# Changes to an antibody Fv directed at Cas2

The target is the CRISPR-associated endoribonuclease Cas2 from unclassified Candidatus Hadarchaeia.

Target sequence: MQTLVIYDISSNQLRDRLAKRLFDYGLQRVQLSAFCGELNSHDRDVLLRELPNFIDGERDRIYVVPLCDRCVRLWRAVAERPVEVVSKREVEIV

Starting Fv, with heavy (HC) and light (LC) chains each numbered sequentially: VH: EVQLQESGPGLVKPGGSLSLSCAASGFTLSDYGSSWVRQTPERGLEWVAYITPNGRRYYAPSTVKGRFTVSRDNAKNTLYLQMNSLTSEDTAVYYCAAESDISPTYFAYWGQGTLVTVSS VL: DIQMTQSPASLSASVGDRVTITCRASENVYGVVAWYQQKPGKSPKLLVYNTYSLEEGVPSRFSGSGSGTDFSLTISSLQPEDFATYYCQHNYANRFTFGSGTKLEIK

This is the structural model for those sequences.
Amino acid sequence: MQTLVIYDISSNQLRDRLAKRLFDYGLQRVQLSAFCGELNSHDRDVLLRELPNFIDGERDRIYVVPLCDRCVRLWRAVAERPVEVVSKREVEIV
Amino acid sequence: EVQLQESGPGLVKPGGSLSLSCAASGFTLSDYGSSWVRQTPERGLEWVAYITPNGRRYYAPSTVKGRFTVSRDNAKNTLYLQMNSLTSEDTAVYYCAAESDISPTYFAYWGQGTLVTVSS
Amino acid sequence: DIQMTQSPASLSASVGDRVTITCRASENVYGVVAWYQQKPGKSPKLLVYNTYSLEEGVPSRFSGSGSGTDFSLTISSLQPEDFATYYCQHNYANRFTFGSGTKLEIK
Repeated sequence: MQTLVIYDISSNQLRDRLAKRLFDYGLQRVQLSAFCGELNSHDRDVLLRELPNFIDGERDRIYVVPLCDRCVRLWRAVAERPVEVVSKREVEIV
Repeated sequence: EVQLQESGPGLVKPGGSLSLSCAASGFTLSDYGSSWVRQTPERGLEWVAYITPNGRRYYAPSTVKGRFTVSRDNAKNTLYLQMNSLTSEDTAVYYCAAESDISPTYFAYWGQGTLVTVSS
Repeated sequence: DIQMTQSPASLSASVGDRVTITCRASENVYGVVAWYQQKPGKSPKLLVYNTYSLEEGVPSRFSGSGSGTDFSLTISSLQPEDFATYYCQHNYANRFTFGSGTKLEIK
């Protein structure tokens, strides 16, 4: 299932390590503190269980948002070069 | 090279106090979470205390709560454990340990251990 | 307050055997498990982290599994150097609990 991970982490070291972990799960960076990509239920469970240790401050936050098929179809990015979030051919590039 | 080295062995009487230190080299201690873990033949490994990169402190339930304080001196790159009101049940080998770069959920680096003996 | 019950407490096996060591949490817990190997007179060595992931340099005969309250470490073909004590370690939200340990002896 497509999964969006958004975070705000005050420790520079934990923030960098979280980003590296999200890459290790195969997620793509879509913004400085946001990653998106396919996670099977096993990997999503492991990720959710390790995330609490990346919290190191009262204002630190991590959101894990699973995206249903409708949400993925409705996704739009506004940028000079938009980021593709769909794992299958719902976006055609010329 | 990452290294952790605990202070030398200690002997203390029941009710006494002892401060352990752990010097880190090859990395900046405050960039990672660090822990004290103790060991006896009867009970094996037992987590004691943990300090985060931002300095938040966590302790094992009830057996050490209120008697032990973990701290870190960033200028000296050294982890400390202050132990008060010691009993014979606190006799153990004490390790300092540090988490890896990968995840803050486990300890990849360990010191050699230091023996603390609480006896009259 | 999580307790990790590790079994068996000791185990004898022959070189080439498949060995499984288990660790059970006292309640349905969130979190991940790590596995450590400790040889006499040495500090613990990490084998498995985040329940399933093998630490770099650890032989592929080691594997971790588990979910819910039940976790295991498997050695698929026991080698002479695997004689050691093994500990599980549960972690959730900056709190850690070690299992009681399993002493593995080679026949």

All structures and binding outcomes here are computed predictions, not experimental measurements.

## 1. HC P53 and LC Y92

The changes are P to L at HC position 53 (CDR-H2) and Y to F at LC position 92 (CDR-L3). The original residues rest against target L14 and P52, respectively. The mutant shows much poorer predicted binding. It cannot be placed reliably on the target, and neither change can be blamed alone.

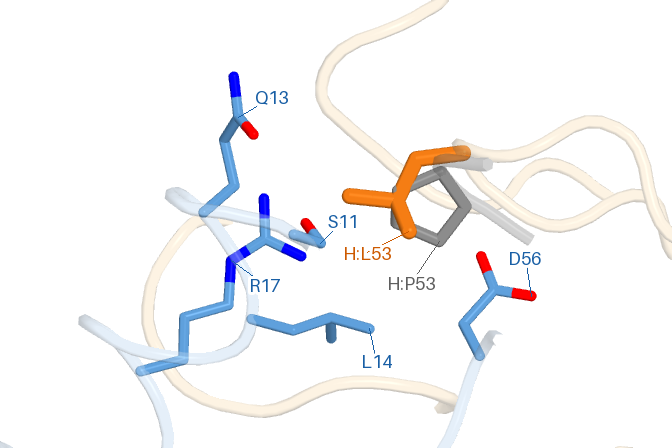
P to L at HC position 53 near target Q13, L14 and D56, with the old side chain gray, the new one orange and target residues blue. Each close-up shows one of several predicted models, with close polar atoms joined by dashes; the discussion ignores those that don't recur across predictions.

## 2. HC R56

HC R56 (CDR-H2) lies against target loop residues D56 and G57. With R to K at position 56, the binder is predicted to fall far short of the running best. Its position becomes uncertain. Lysine keeps the charge, so arginine's reach or flat guanidinium group may matter.

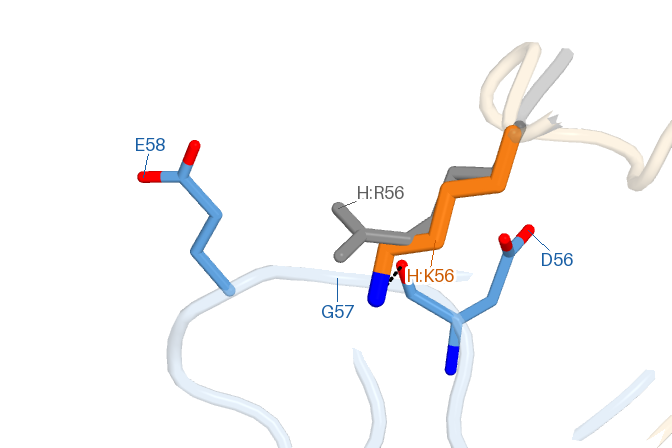
R to K at HC position 56, with target D56, G57 and E58.

## 3. HC N54, HC T105 and LC Y92

This mutant combines N to F at HC position 54, T to P at HC position 105 and Y to F at LC position 92. N54 hydrogen-bonds to target S10 and D56, while T105 touches target N53 and Y92 touches target P52. The modelled grip is greatly loosened. No dependable pose emerges. Losing the asparagine's polar side chain is one possible cause among several.

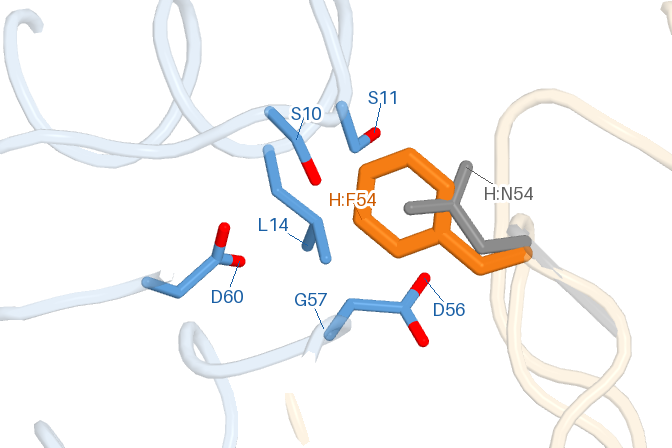
N to F at HC position 54, overlaid on the earlier pose, with target S10, S11, D56 and G57.

## 4. HC T105 and LC G31

T to I at HC position 105 (CDR-H3) alters a contact with target N53, while G to V at LC position 31 (CDR-L1) replaces a residue with no steady partner. Next to the running best, the mutant is predicted to bind worse. Its contacts are unresolved, and either added bulk could be responsible.

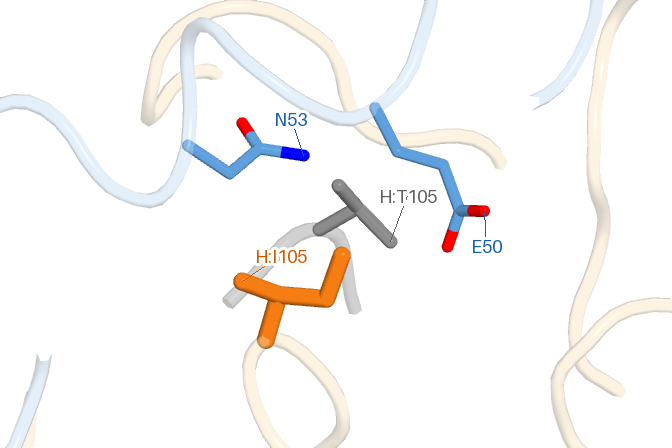
T to I at HC position 105, with target E50 and N53.

## 5. LC N91

Here N to Y at LC position 91 is examined, at a CDR-L3 residue that hydrogen-bonds to target N53. Predicted binding is sharply diminished. The model finds no settled arrangement, perhaps because a large ring cannot replace a compact amide beside N53.

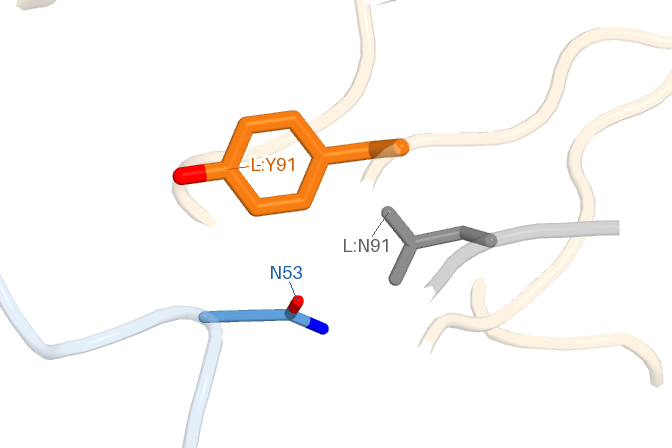
N to Y at LC position 91, with target N53.

## 6. HC Y32 and HC P104

The changes are Y to S at HC position 32 and P to R at HC position 104. Y32 leans on target R17, while P104 contacts target L14, N53 and F54. Together they strongly destabilize the modelled complex. The binding mode is left undefined. Removing both rings plausibly costs packing against the target's helices.

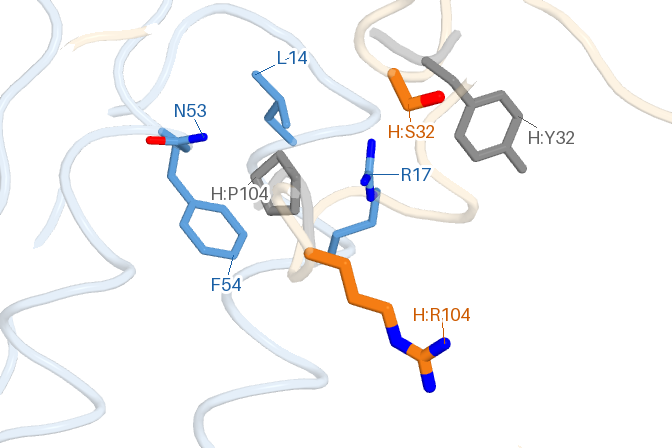
P to R at HC position 104 and Y to S at HC position 32, overlaid on the earlier pose, with target L14, R17, N53 and F54.

## 7. HC P53

P to L at HC position 53, beside target L14, is now made alone. The mutant shows poorer predicted binding. Without a trustworthy pose, contacts cannot explain why. The loss is smaller than in mutant 1, suggesting that the LC change added to the cost there.

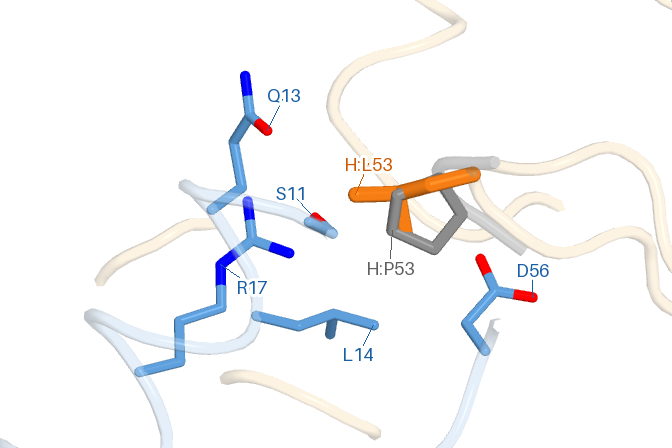
P to L at HC position 53, with target Q13, L14 and D56.

## 8. HC R56

HC R56 contacts target D56 and G57. With R to W at position 56, the binder is expected to underperform the running best. Its placement is unclear. Tryptophan is flat but uncharged, and lysine charged but not flat, so this acidic loop may prefer both properties together.

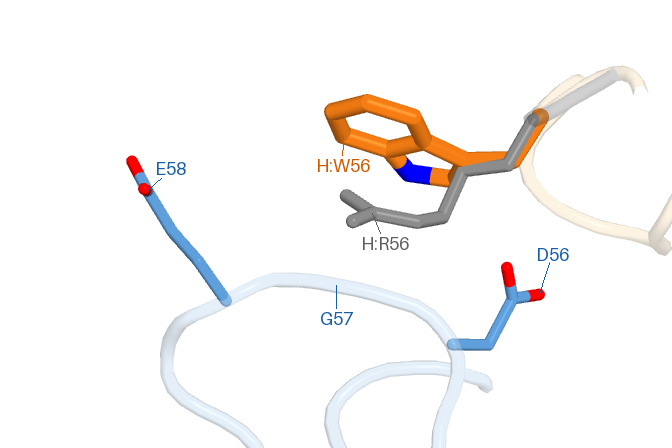
R to W at HC position 56, with target D56, G57 and E58.

## 9. HC Y32

The binder is altered by Y to T at HC position 32, where the CDR-H1 ring lies against target R17. Its predicted hold is much weaker. No pose is well supported. Like the serine in mutant 6, threonine probably offers too little surface for the arginine.

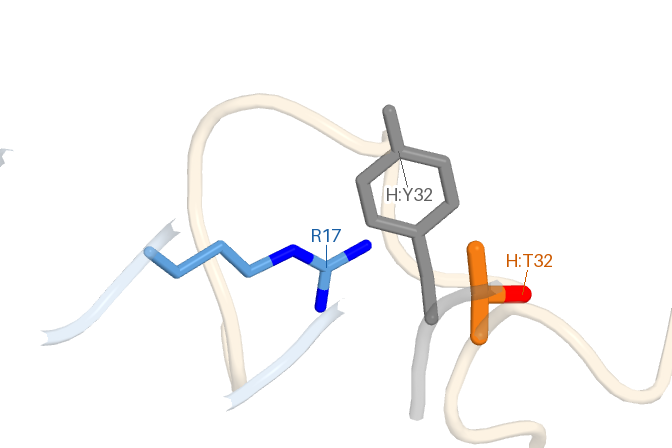
Y to T at HC position 32, with target R17.

## 10. HC N54, HC E99 and LC N94

The changes are N to E at HC position 54, E to D at HC position 99 and N to K at LC position 94. N54 bonds to target S10 and D56, E99 forms a salt bridge with target R17, and the N94 backbone bonds to target N53. This mutant is predicted to bind far worse than the running best. Its orientation is uncertain. Repulsion between E54 and target D56, or the shorter reach of D99, could contribute.

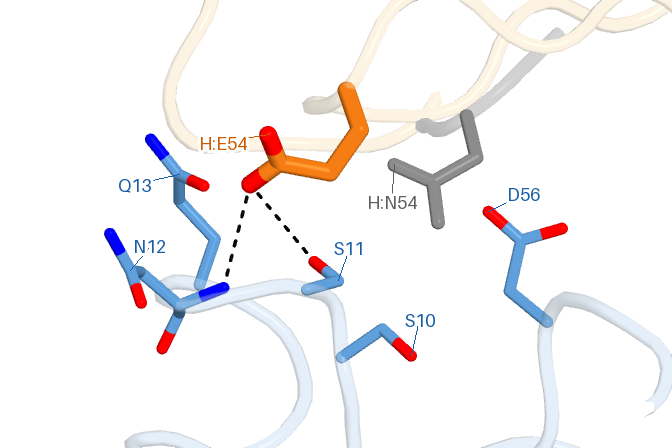
N to E at HC position 54, with target S10, S11 and D56.

## 11. HC E99 and LC G31

Here E to R at HC position 99 and G to R at LC position 31 are examined. E99 pairs with target R17, whereas G31 has no consistent contact. Predicted binding is diminished. R99 hydrogen-bonds to target N53, R31 forms a salt bridge with target D43 and touches V46, and LC V32 meets target E50. These gains may not offset replacing an acid near R17 with a like charge.

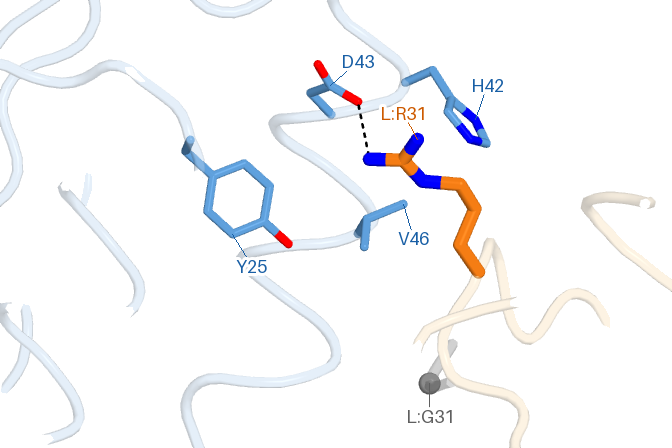
G to R at LC position 31, with the old binder overlaid on the new pose and target H42, D43 and V46.

## 12. HC T105

T to L at HC position 105 replaces a residue resting on target N53. The change markedly destabilizes the predicted complex. No reliable pose is found. Together with the proline and isoleucine mutants, this suggests a preference for a small polar side chain.

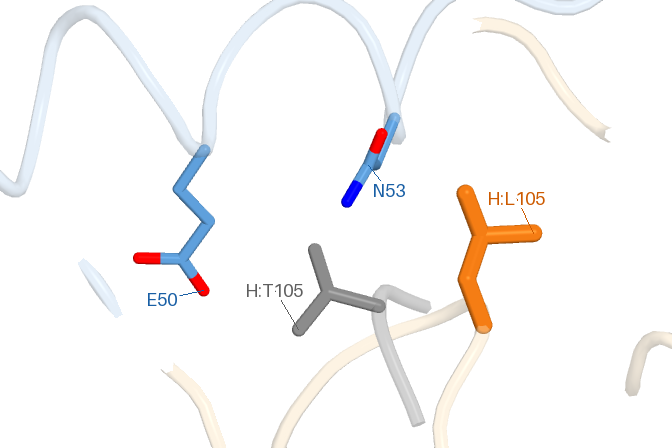
T to L at HC position 105, with target E50 and N53.

## 13. LC V32

V to P at LC position 32 alters a CDR-L1 residue that touches target R49. The mutant shows better predicted binding and becomes the running best. P32 sits against target E50, LC V29 takes up contact with R49, and HC N54 gains a hydrogen bond to target D56. Proline may hold the loop in a shape that suits this helix.

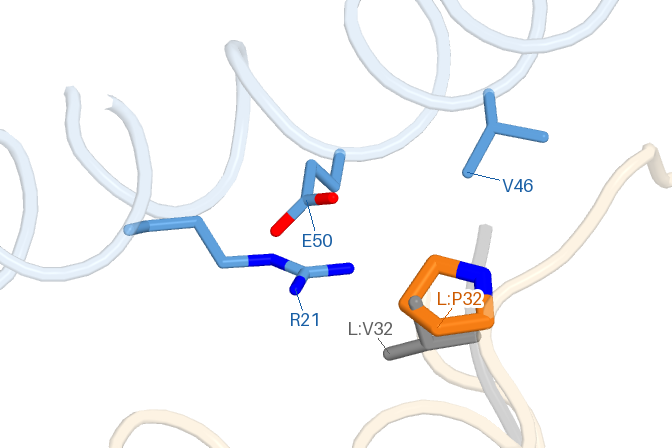
V to P at LC position 32, with the old binder overlaid on the new pose and target R21, V46 and E50.

## 14. HC R56

HC R56 still lies against target D56 and G57. With R to K at position 56, the binder is predicted to trail the new running best. K56 touches D56 and hydrogen-bonds to its backbone, but the G57 contact disappears, as does the bond from HC N54 to target S10. Again, charge alone seems insufficient.

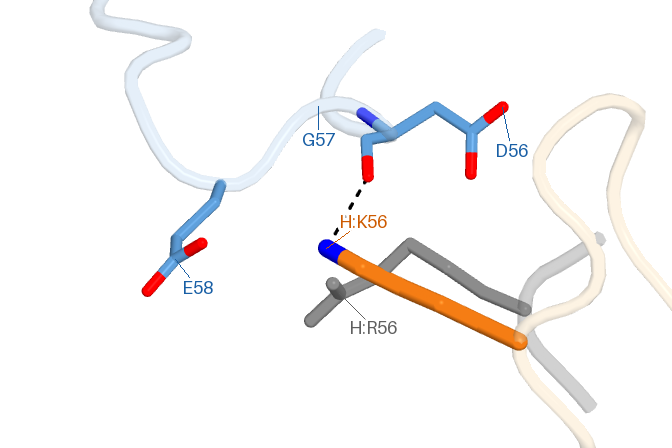
R to K at HC position 56, with target D56, G57 and E58.

## 15. LC Y92, LC N94 and LC F96

Three LC changes are combined: Y to F at position 92, N to K at position 94 and F to V at position 96. Y92 touches target R49 and P52, the N94 backbone bonds to target N53, and F96 has no steady partner. The modelled grip tightens, and all three are carried forward.

F92 keeps only the R49 contact, and V96 gains none. K94 retains the N53 bond, packs against that residue and hydrogen-bonds to the backbone of target P52 and I55. At target R17, HC I102 gains a backbone bond while HC D31 and Y32 lose contact, and HC N54 loses its bond to target S10. Lysine's reach to carbonyls at the helix end may help, although no change is isolated.

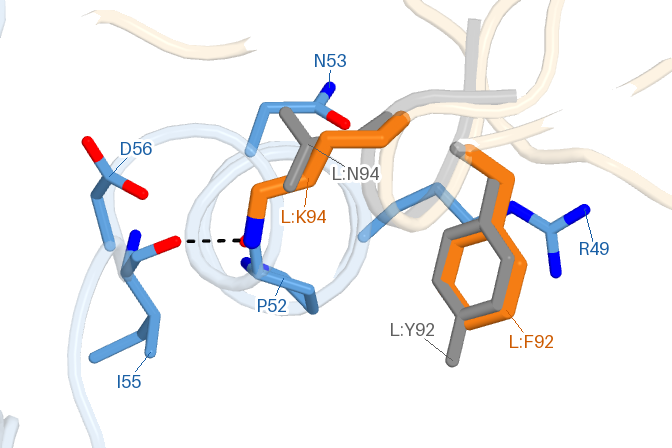
N to K at LC position 94 and Y to F at LC position 92, with target R49, P52, N53 and I55.

## 16. HC P53 and LC N50

The changes are P to L at HC position 53 and N to H at LC position 50 (CDR-L2). P53 now only grazes target S11, L14 and D56, while N50 contacts target R21. The mutant is predicted to bind better than the running best, and both changes are kept.

L53 packs against L14 and makes a backbone bond to D56, and H50 stays on R21. HC D31 bonds to target Q13 and R17, and HC Y32 returns to R17. HC E99 and I102 lose their bonds to R17, and HC N54 loses one to the D56 backbone. Leucine may fill space beside L14, but its cost in mutant 7 implies that any benefit depends on the accompanying changes.

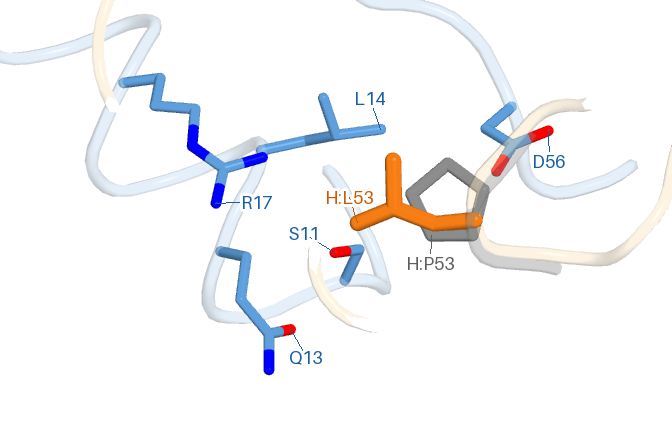
P to L at HC position 53, with target Q13, L14, R17 and D56.

## Final design and target preferences

Mutant 16 is the best overall, with a confidently modelled interface and far better predicted binding than the starting Fv.

Final sequence: VH: EVQLQESGPGLVKPGGSLSLSCAASGFTLSDYGSSWVRQTPERGLEWVAYITLNGRRYYAPSTVKGRFTVSRDNAKNTLYLQMNSLTSEDTAVYYCAAESDISPTYFAYWGQGTLVTVSS VL: DIQMTQSPASLSASVGDRVTITCRASENVYGPVAWYQQKPGKSPKLLVYHTYSLEEGVPSRFSGSGSGTDFSLTISSLQPEDFATYYCQHNFAKRVTFGSGTKLEIK

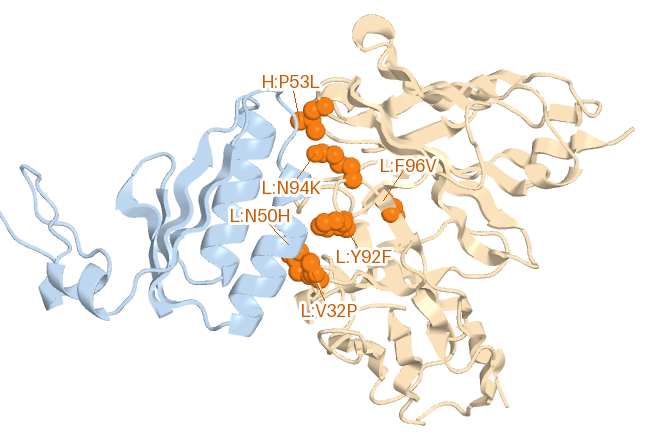
The final complex, with the target pale blue, the binder pale orange and side chains that differ from the start as orange spheres.

At the target's D56 loop, the predictions favor polar HC T52 and N54, plus arginine at HC position 56, which forms a salt bridge in the final model. Target R17 suits an aromatic ring at HC position 32 and a nearby acid, finally HC D101. Target L14 accepts leucine at HC position 53 in the final background.

Around target N53, the predictions favor compact HC P104, HC T105 and LC N91, with backbone bonds from CDR-L3 and, in the final combination, lysine at LC position 94. Proline at LC position 32, facing target E50, is the only change with an isolated predicted gain. Target R49 is covered by LC V29, H90 and F92.

The predictions argue against shrinking HC Y32, replacing HC R56 with lysine or tryptophan, and enlarging LC N91 or HC T105. Changes at HC N54, E99 and P104 and at LC G31 also fare poorly, but are tested only in combinations.